# Shaping a nanobody for an endonuclease-like protein

A phenylalanine sits one residue from the end of an endonuclease-like protein from Cystobacterineae, on a helical stretch rich in tryptophan and leucine. Together with an acidic helix near the start of the chain and a nearby methionine, this stretch forms the site for our nanobody. All structures and binding effects here are computed, and none has been checked by experiment.

The target sequence: MLSNEVVEAVYDKCDGKCRYCGKKLSFSNYGLYGARGSWQIDYSRSRMNGGTNHMNNLFPACIPCNQEKGGRNGKSYIQARRAQNQHVPTPEKPCLWEWLFG

The starting nanobody: QVQLQESGGGLVQAGGSLRLSCAASGSVSSIRAMGWYRQAPGKQRELLASIIRSVPMEYADSVKDRFTISRDNAKNTVYLQINSLKPEDTAVYYCNSARYGRGGGPEQYWGQGTQVTVSS

Folding the sequences together gives this model.
Amino acid sequence: MLSNEVVEAVYDKCDGKCRYCGKKLSFSNYGLYGARGSWQIDYSRSRMNGGTNHMNNLFPACIPCNQEKGGRNGKSYIQARRAQNQHVPTPEKPCLWEWLFG
Amino acid sequence: QVQLQESGGGLVQAGGSLRLSCAASGSVSSIRAMGWYRQAPGKQRELLASIIRSVPMEYADSVKDRFTISRDNAKNTVYLQINSLKPEDTAVYYCNSARYGRGGGPEQYWGQGTQVTVSS
């Protein structure tokens, strides 16, 4: 179970926006399916594929993007969204951490 | 604007420890990340550790067993505890902060650096 401090830090990591679509998230609707701005903590590399609870692997995602991504790696999912030429926005620079470490 | 002031560097014998501090001032509520870098003469600047709020991010492999990043309850001062120092840790240590700019891109602010010199 991730602590509230970690949840707050993950939310701030992408300026309160979904890593994948850039949609604004409501902090208080963390995990509340169907709520406006609802979101989850996404494991960029899944636990089954060796992903950890370290902050470098945790990102905020709106629930629709998190469900669509499934078990894929987060960077692979970003590439897939861009390649599919969907008219759903994919932000050019979604998260500060990706620029500092990517 | 954000201003960063490092302190705590100096001359230390191998095996010793230092605690580096970085105090942020100015528009500090907009800071999203802080971190520590170092640069030795003739080398590229190296990311050592980063932190969001009070939660450490990943550490560089070269220092993960010896260095610890932390933030006090005031949230405007970040520390780097550097233990078991070796001559190869000699470098200028820089504090960095990052925020989202108006265009959504990163804006980084750097301190002037603090010298750490490790003698054998």

Residues are numbered sequentially along each chain, without an antibody numbering scheme. At the start, the nanobody's CDR2 loop lies against the target's acidic helix and Met55, its CDR3 meets target Leu96 and Trp99, and its Leu47 and Ser50 touch the phenylalanine, target Phe101. Every change is made in the nanobody, and each variant is compared with the reference, the best design up to that point.

1. What happens when CDR2 takes S50R, I51V and I52L? The variant is predicted to diminish binding sharply. In the reference, the nanobody's Ser50 rests against target Phe101, its Ile52 meets target Ala9 and Lys13, and its Ile51 makes no consistent contact. The variant has no reliable placement on the target, so its contacts cannot be read. A long, charged arginine may fit poorly beside the phenylalanine ring, but the other changes could contribute too.

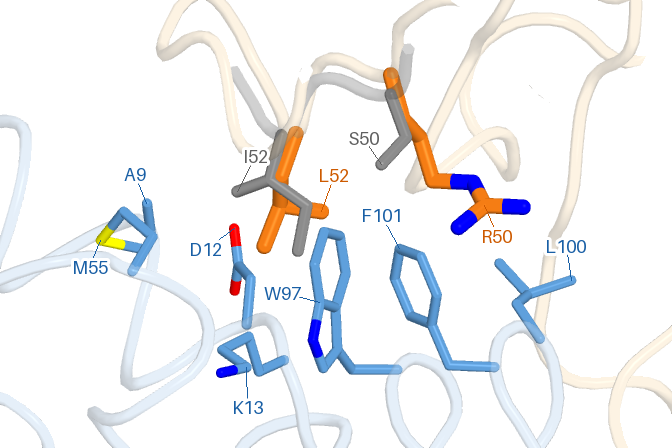
I52L and S50R near target Ala9, Lys13 and Phe101, with old side chains in gray, new ones in orange and target residues in blue. Only one of the repeated predictions is pictured each time, with dashes for its possible hydrogen bonds; only those that persist from model to model count as bonds in the text.

2. How do P106F and Q108M in CDR3 fare? They leave predicted binding about the same. The nanobody's Pro106 touches target Trp99, and the larger phenylalanine also reaches target Lys93, Cys95 and Leu96. Position 108 only grazes target Leu100 with either side chain. Elsewhere, nanobody Met57 loses target Phe101 and nanobody Ala98 loses target Leu96, which may cancel the gain. The starting design remains the reference.

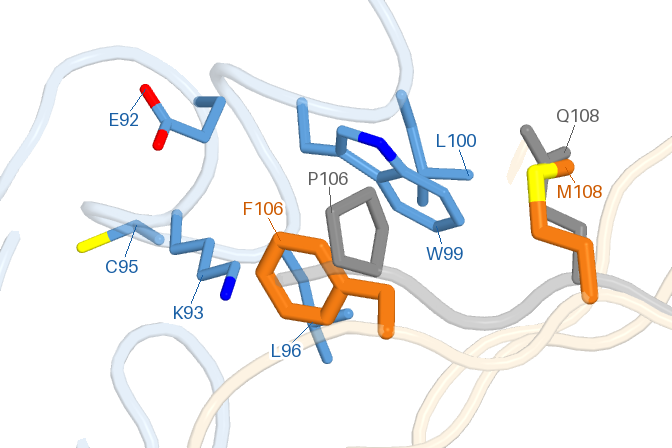
P106F and Q108M beside target Lys93, Cys95, Leu96, Trp99 and Leu100.

3. What about E58Q in CDR2 with R99M, Y100H and G105E in CDR3? This set is expected to diminish binding. The nanobody's Tyr100 has the most to lose: it hydrogen-bonds to the backbone of target Lys13 and Leu96 and lies against target Cys14, Asp15 and Cys95. Nanobody Glu58 touches target Asn56, while Arg99 and Gly105 of the nanobody only skim the surface. The shorter histidine might not reach the tyrosine's partners, though the variant's position is too uncertain to tell.

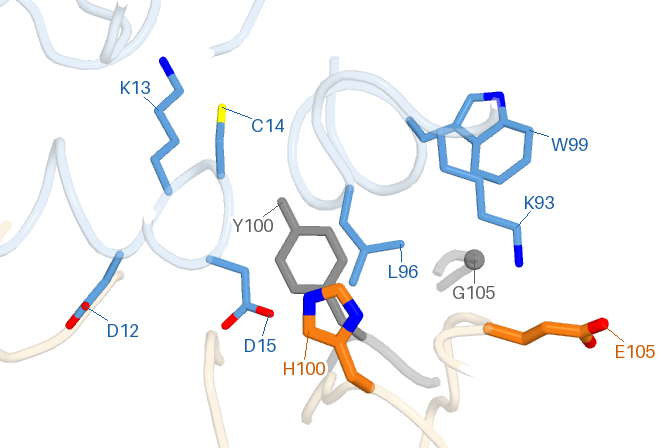
Y100H and G105E with target Lys13, Asp15, Leu96 and Trp99.

4. Where do I52R, E58T, Y100F and P106V lead? Together they are predicted to diminish binding greatly. Arginine puts a positive charge where the nanobody's Ile52 meets target Ala9 and the similarly charged Lys13, and phenylalanine lacks the hydroxyl of nanobody Tyr100. The other two changes alter residues that touch target Asn56 and Trp99. No dependable complex emerges, and the loss cannot be assigned to any one change.

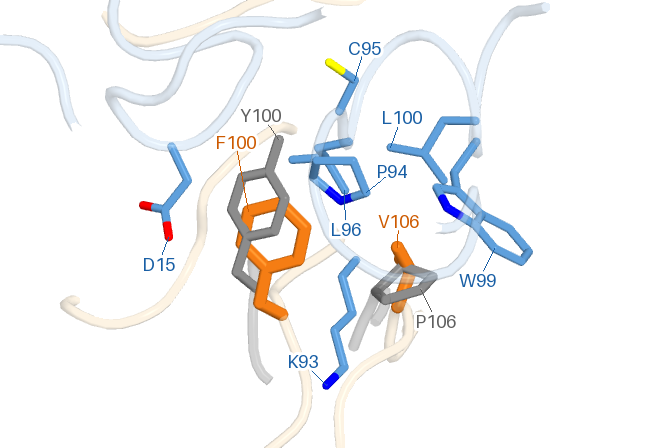
Y100F and P106V near target Asp15, Cys95, Leu96 and Trp99.

5. What comes of I52Y, R99Y and Q108N? The models again predict a steep drop in binding, with no settled arrangement of the two proteins. The nanobody's Arg99 and Gln108 make only glancing contact with target Leu96 and Leu100, respectively. Its Ile52 sits directly against the acidic helix, so crowding by the tyrosine ring there is a plausible, unproven cause.

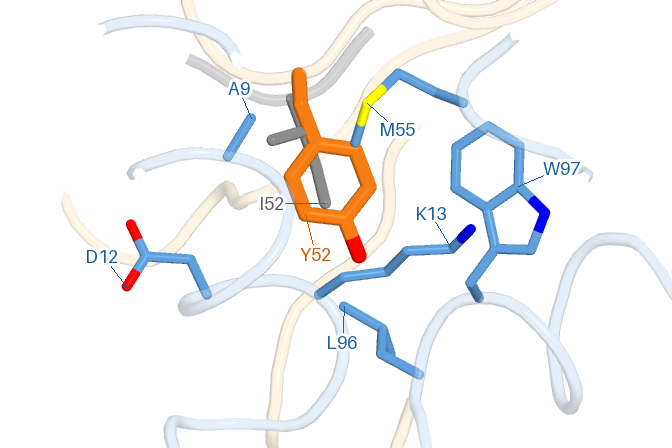
I52Y among target Ala9, Asp12, Lys13, Met55 and Trp97.

6. And E58N combined with N96K, S97T and R99Y? This variant is predicted to boost binding. The nanobody's Asn96 has no consistent partner, whereas the longer lysine hydrogen-bonds to the backbone of target Leu100. Carbonyls at the end of a helix often lack partners, so a lysine suits this spot and may explain the gain. Nanobody Asn58 loosens its contact with target Asn56, position 97 stays clear of the target, and position 99 still just brushes target Leu96. Some contacts disappear, including nanobody Arg32's salt bridge to target Asp15 and nanobody Tyr100's hydrogen bond to target Lys13. All four changes carry forward in the new reference.

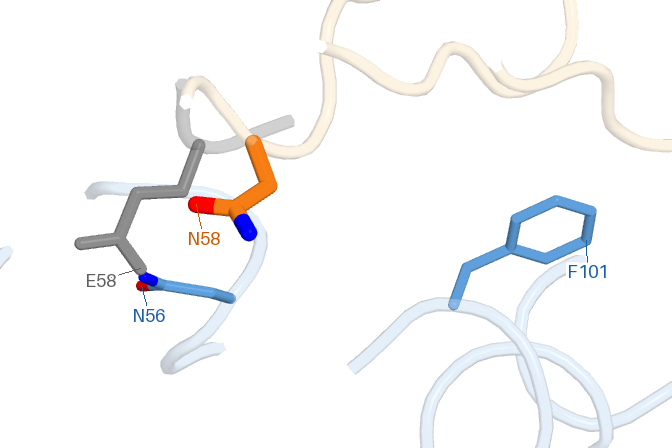
E58N with target Asn56 and Phe101.

7. What is the effect of N58I and A98L? The pair is expected to diminish binding severely, and the nanobody can no longer be placed with confidence. In the reference, nanobody Asn58 only grazes target Asn56, while nanobody Ala98 sits against target Leu100. An alanine already in contact may leave little room for leucine, although neither change is tried alone.

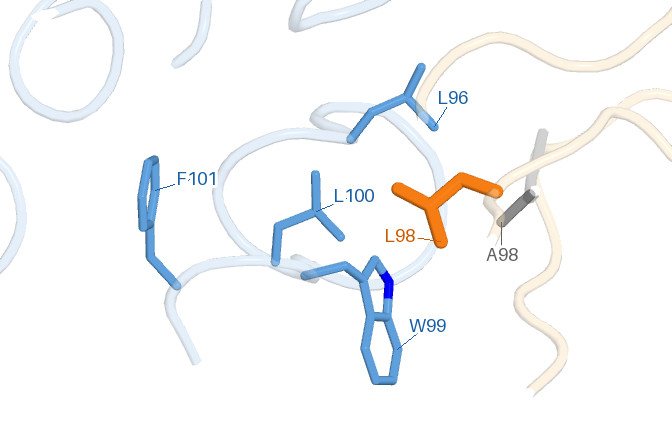
A98L beside target Leu96, Trp99, Leu100 and Phe101.

8. How does CDR2 respond to I51V and I52W? Predicted binding is much diminished. The nanobody's Ile51 has no regular target partner, but its Ile52 now nestles against target Ala9, Asp12 and Lys13. The variant yields no trustworthy complex to inspect. As with tyrosine, a bulky ring at position 52 may hold the loop away from the helix.

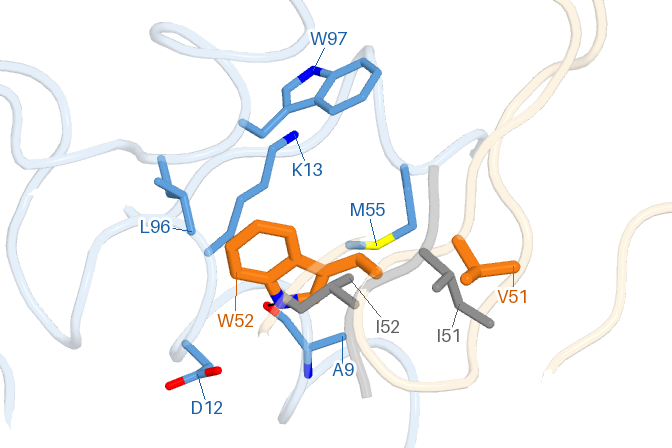
I52W and I51V near target Ala9, Asp12, Lys13 and Trp97.

9. What do R53L, S54K and Y99L do? Their net effect on predicted binding is negligible. The nanobody's Arg53 forms salt bridges with target Glu8 and Asp12, and leucine keeps only a contact with Glu8. Nanobody position 54 stays at the fringe of target Glu5, while position 99 trades a light touch on target Leu96 for one on target Trp97. The contacts do not explain why losing the salt bridges costs so little. The reference is unchanged.

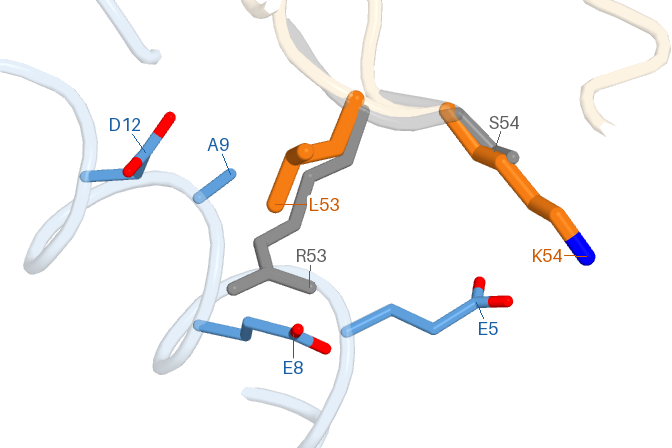
R53L and S54K facing target Glu5, Glu8, Ala9 and Asp12.

10. What follows from I52V and R53N? The two are predicted to boost binding. At nanobody position 52, valine keeps isoleucine's contacts with target Ala9, Asp12 and Lys13 and adds target Trp97. Asparagine at position 53 gives up the salt bridges but hydrogen-bonds to target Asp12. The smaller side chains may let CDR2 settle more snugly, though their contributions cannot be separated. This variant becomes the reference.

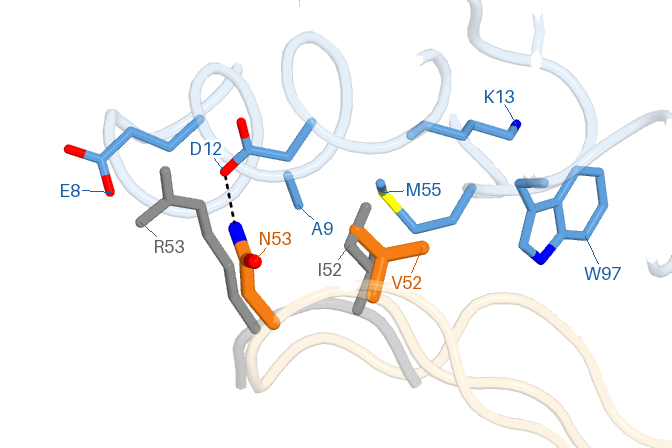
I52V and R53N with target Glu8, Ala9, Asp12, Lys13 and Trp97.

11. How does M34W in CDR1 work out alongside V52I and Y100M? The combination is predicted to diminish binding strongly. Nanobody position 34 only brushes target Phe101 before and after, and isoleucine at 52 loses target Ala9. The nanobody's Tyr100 lies against target Asp15 and Leu96, whereas methionine meets target Trp97 instead. Nanobody Ala33 gains target Trp97 and Phe101, but other contacts go, including the hydrogen bond that nanobody Ser50 makes to target Trp97 in the reference.

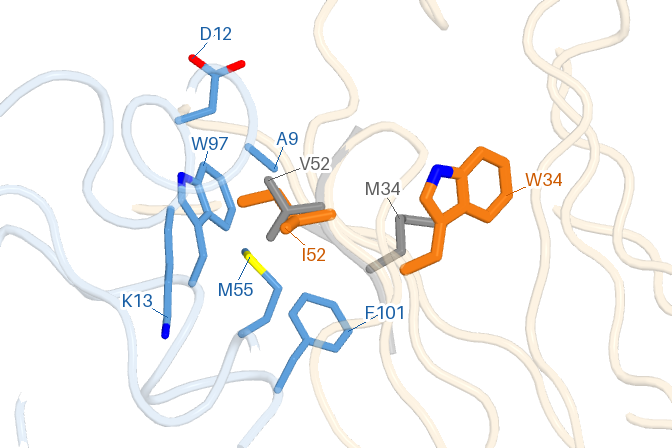
V52I and M34W near target Ala9, Lys13, Trp97 and Phe101.

12. What if R32D and N53D are made together? The computed effect is to diminish binding. In the reference, the nanobody's Arg32 forms a salt bridge with target Asp12, and its Asn53 hydrogen-bonds to the same residue. The new Asp32 lies close to target Asp12 and Asp15, and the new Asp53 close to target Glu8 and Asp12. Repulsion between negative charges is the likely explanation.

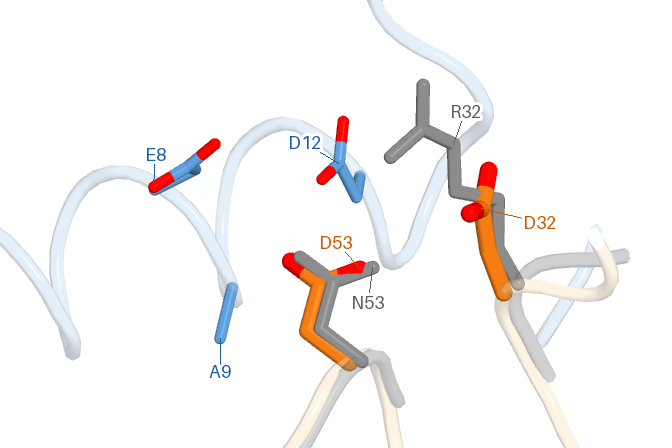
N53D and R32D opposite target Glu8, Ala9 and Asp12.

13. What do M34W and V52I do as a pair? They are predicted to diminish binding, though less than in variant 11, which suggests that Y100M adds to the loss there. Nanobody Trp34 again only skims target Phe101, and nanobody Ile52 again loses target Ala9. The nanobody's Val55 gains target Val6, but its Ser50 loses the hydrogen bond to target Trp97 and its Tyr37 loses target Phe101. Isoleucine's extra carbon may disturb the fit.

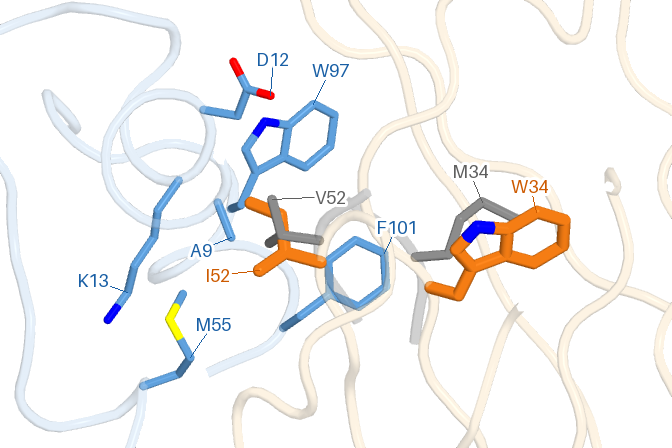
V52I and M34W with target Ala9, Asp12, Trp97 and Phe101.

14. And M34W with N53R and Y100K? This combination is expected to boost binding. The nanobody shifts on the target, and arginine at position 53 replaces asparagine's hydrogen bond with salt bridges to target Glu8 and Asp12. Nanobody Lys100 lies against target Trp97, leaving the tyrosine's partners, target Asp15 and Leu96. Nanobody Trp34 remains marginal beside target Phe101. Elsewhere, the nanobody's Arg32 moves from target Asp12 to Trp97, its Ala33 gains target Phe101, and its Val52 swaps target Asp12 for Met55, while its Ser50 loses its hydrogen bond. The gain may come from this rearrangement as a whole, and all three changes enter the reference.

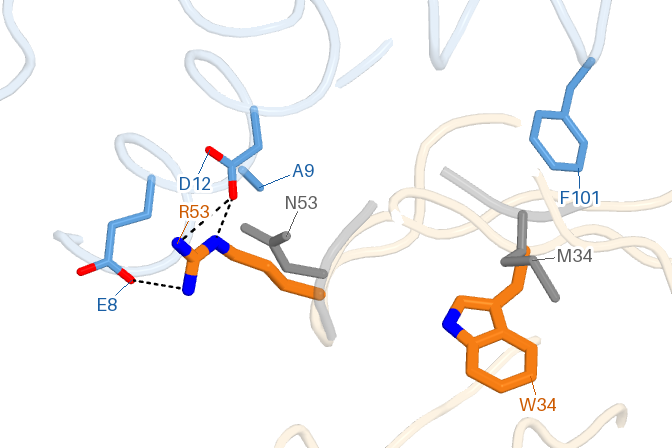
N53R and M34W near target Glu8, Ala9, Asp12 and Phe101.

15. How do R32F and S50Y turn out? Binding is predicted to diminish considerably, and no convincing complex forms. The nanobody's Arg32 rests on target Trp97 and its Ser50 on target Phe101. Aromatic partners might seem natural for these rings, but tyrosine needs much more space than serine. Crowding at position 50 would also fit variant 1, though neither variant isolates it.

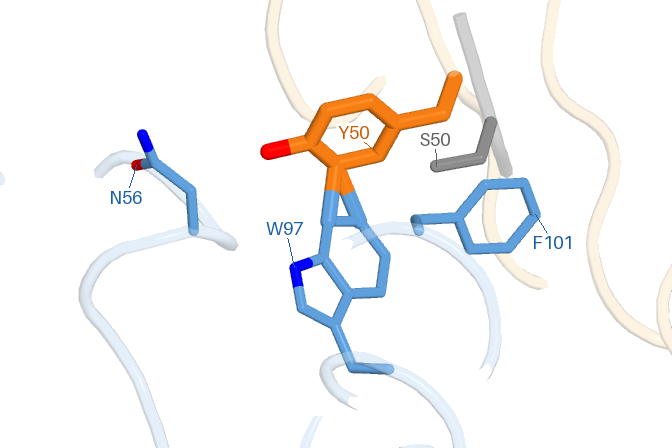
S50Y beside target Asn56, Trp97 and Phe101.

16. What results from R32S, G35R, Y99H and P106L? The prediction is a large loss of binding, with the nanobody's position left uncertain. In the reference, nanobody Arg32 lies against target Trp97, and nanobody Pro106 against target Leu96 and Trp97. The nanobody's Gly35 and Tyr99 lightly touch target Phe101 and Trp97, respectively. Serine shortens one contacting side chain, leucine loosens the loop and arginine adds bulk near the phenylalanine, and any of these could matter.

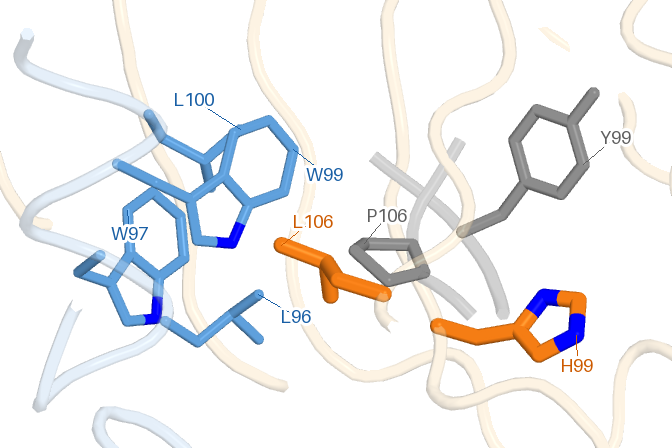
P106L and Y99H with target Leu96, Trp97, Trp99 and Leu100.

Variant 14 is the best design overall, with a confidently modeled interface and much stronger predicted binding than the start. It carries M34W, I52V, E58N, N96K, S97T, R99Y and Y100K, with the original arginine restored at position 53.

The final nanobody: QVQLQESGGGLVQAGGSLRLSCAASGSVSSIRAWGWYRQAPGKQRELLASIVRSVPMNYADSVKDRFTISRDNAKNTVYLQINSLKPEDTAVYYCKTAYKGRGGGPEQYWGQGTQVTVSS

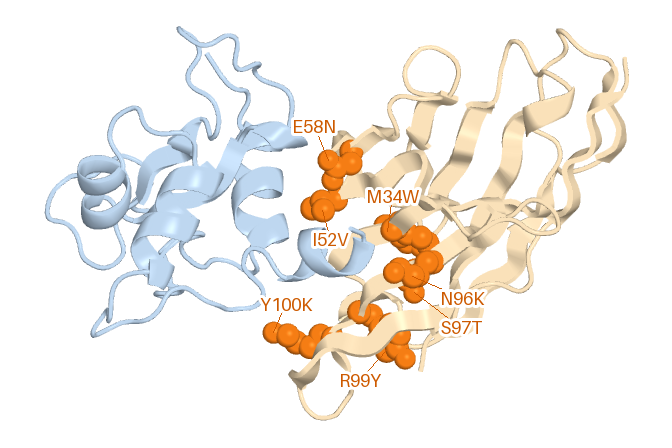
The whole final complex, with the target in pale blue, the nanobody in pale orange and side chains that differ from the start as orange spheres.

So what does this target want from a binder? The predictions favor close coverage of its two aromatic residues, Trp97 and Phe101. The nanobody's Ala33, Tyr37, Leu47, Ser50, Lys96 and Ala98 surround target Phe101, while its Arg32, Ala98, Lys100 and Pro106 cover target Trp97. Hydrogen-bond donors suit the end of the target's chain, where nanobody Lys96 and Tyr37 reach the backbone of target Leu100 and Phe101, respectively.

Along the acidic helix, the models favor compact hydrophobic side chains at nanobody positions 52 and 55, both valines that touch target Ala9 and Met55, with nanobody Met57 adding further cover. Position 53 does well with arginine or asparagine facing target Asp12, and nanobody Ser54 hydrogen-bonds to target Glu5. The predictions argue against acidic residues at nanobody positions 32 and 53, and against bulk at 50, 52 and 98, with the caution that each of these lessons comes from changes made in combination.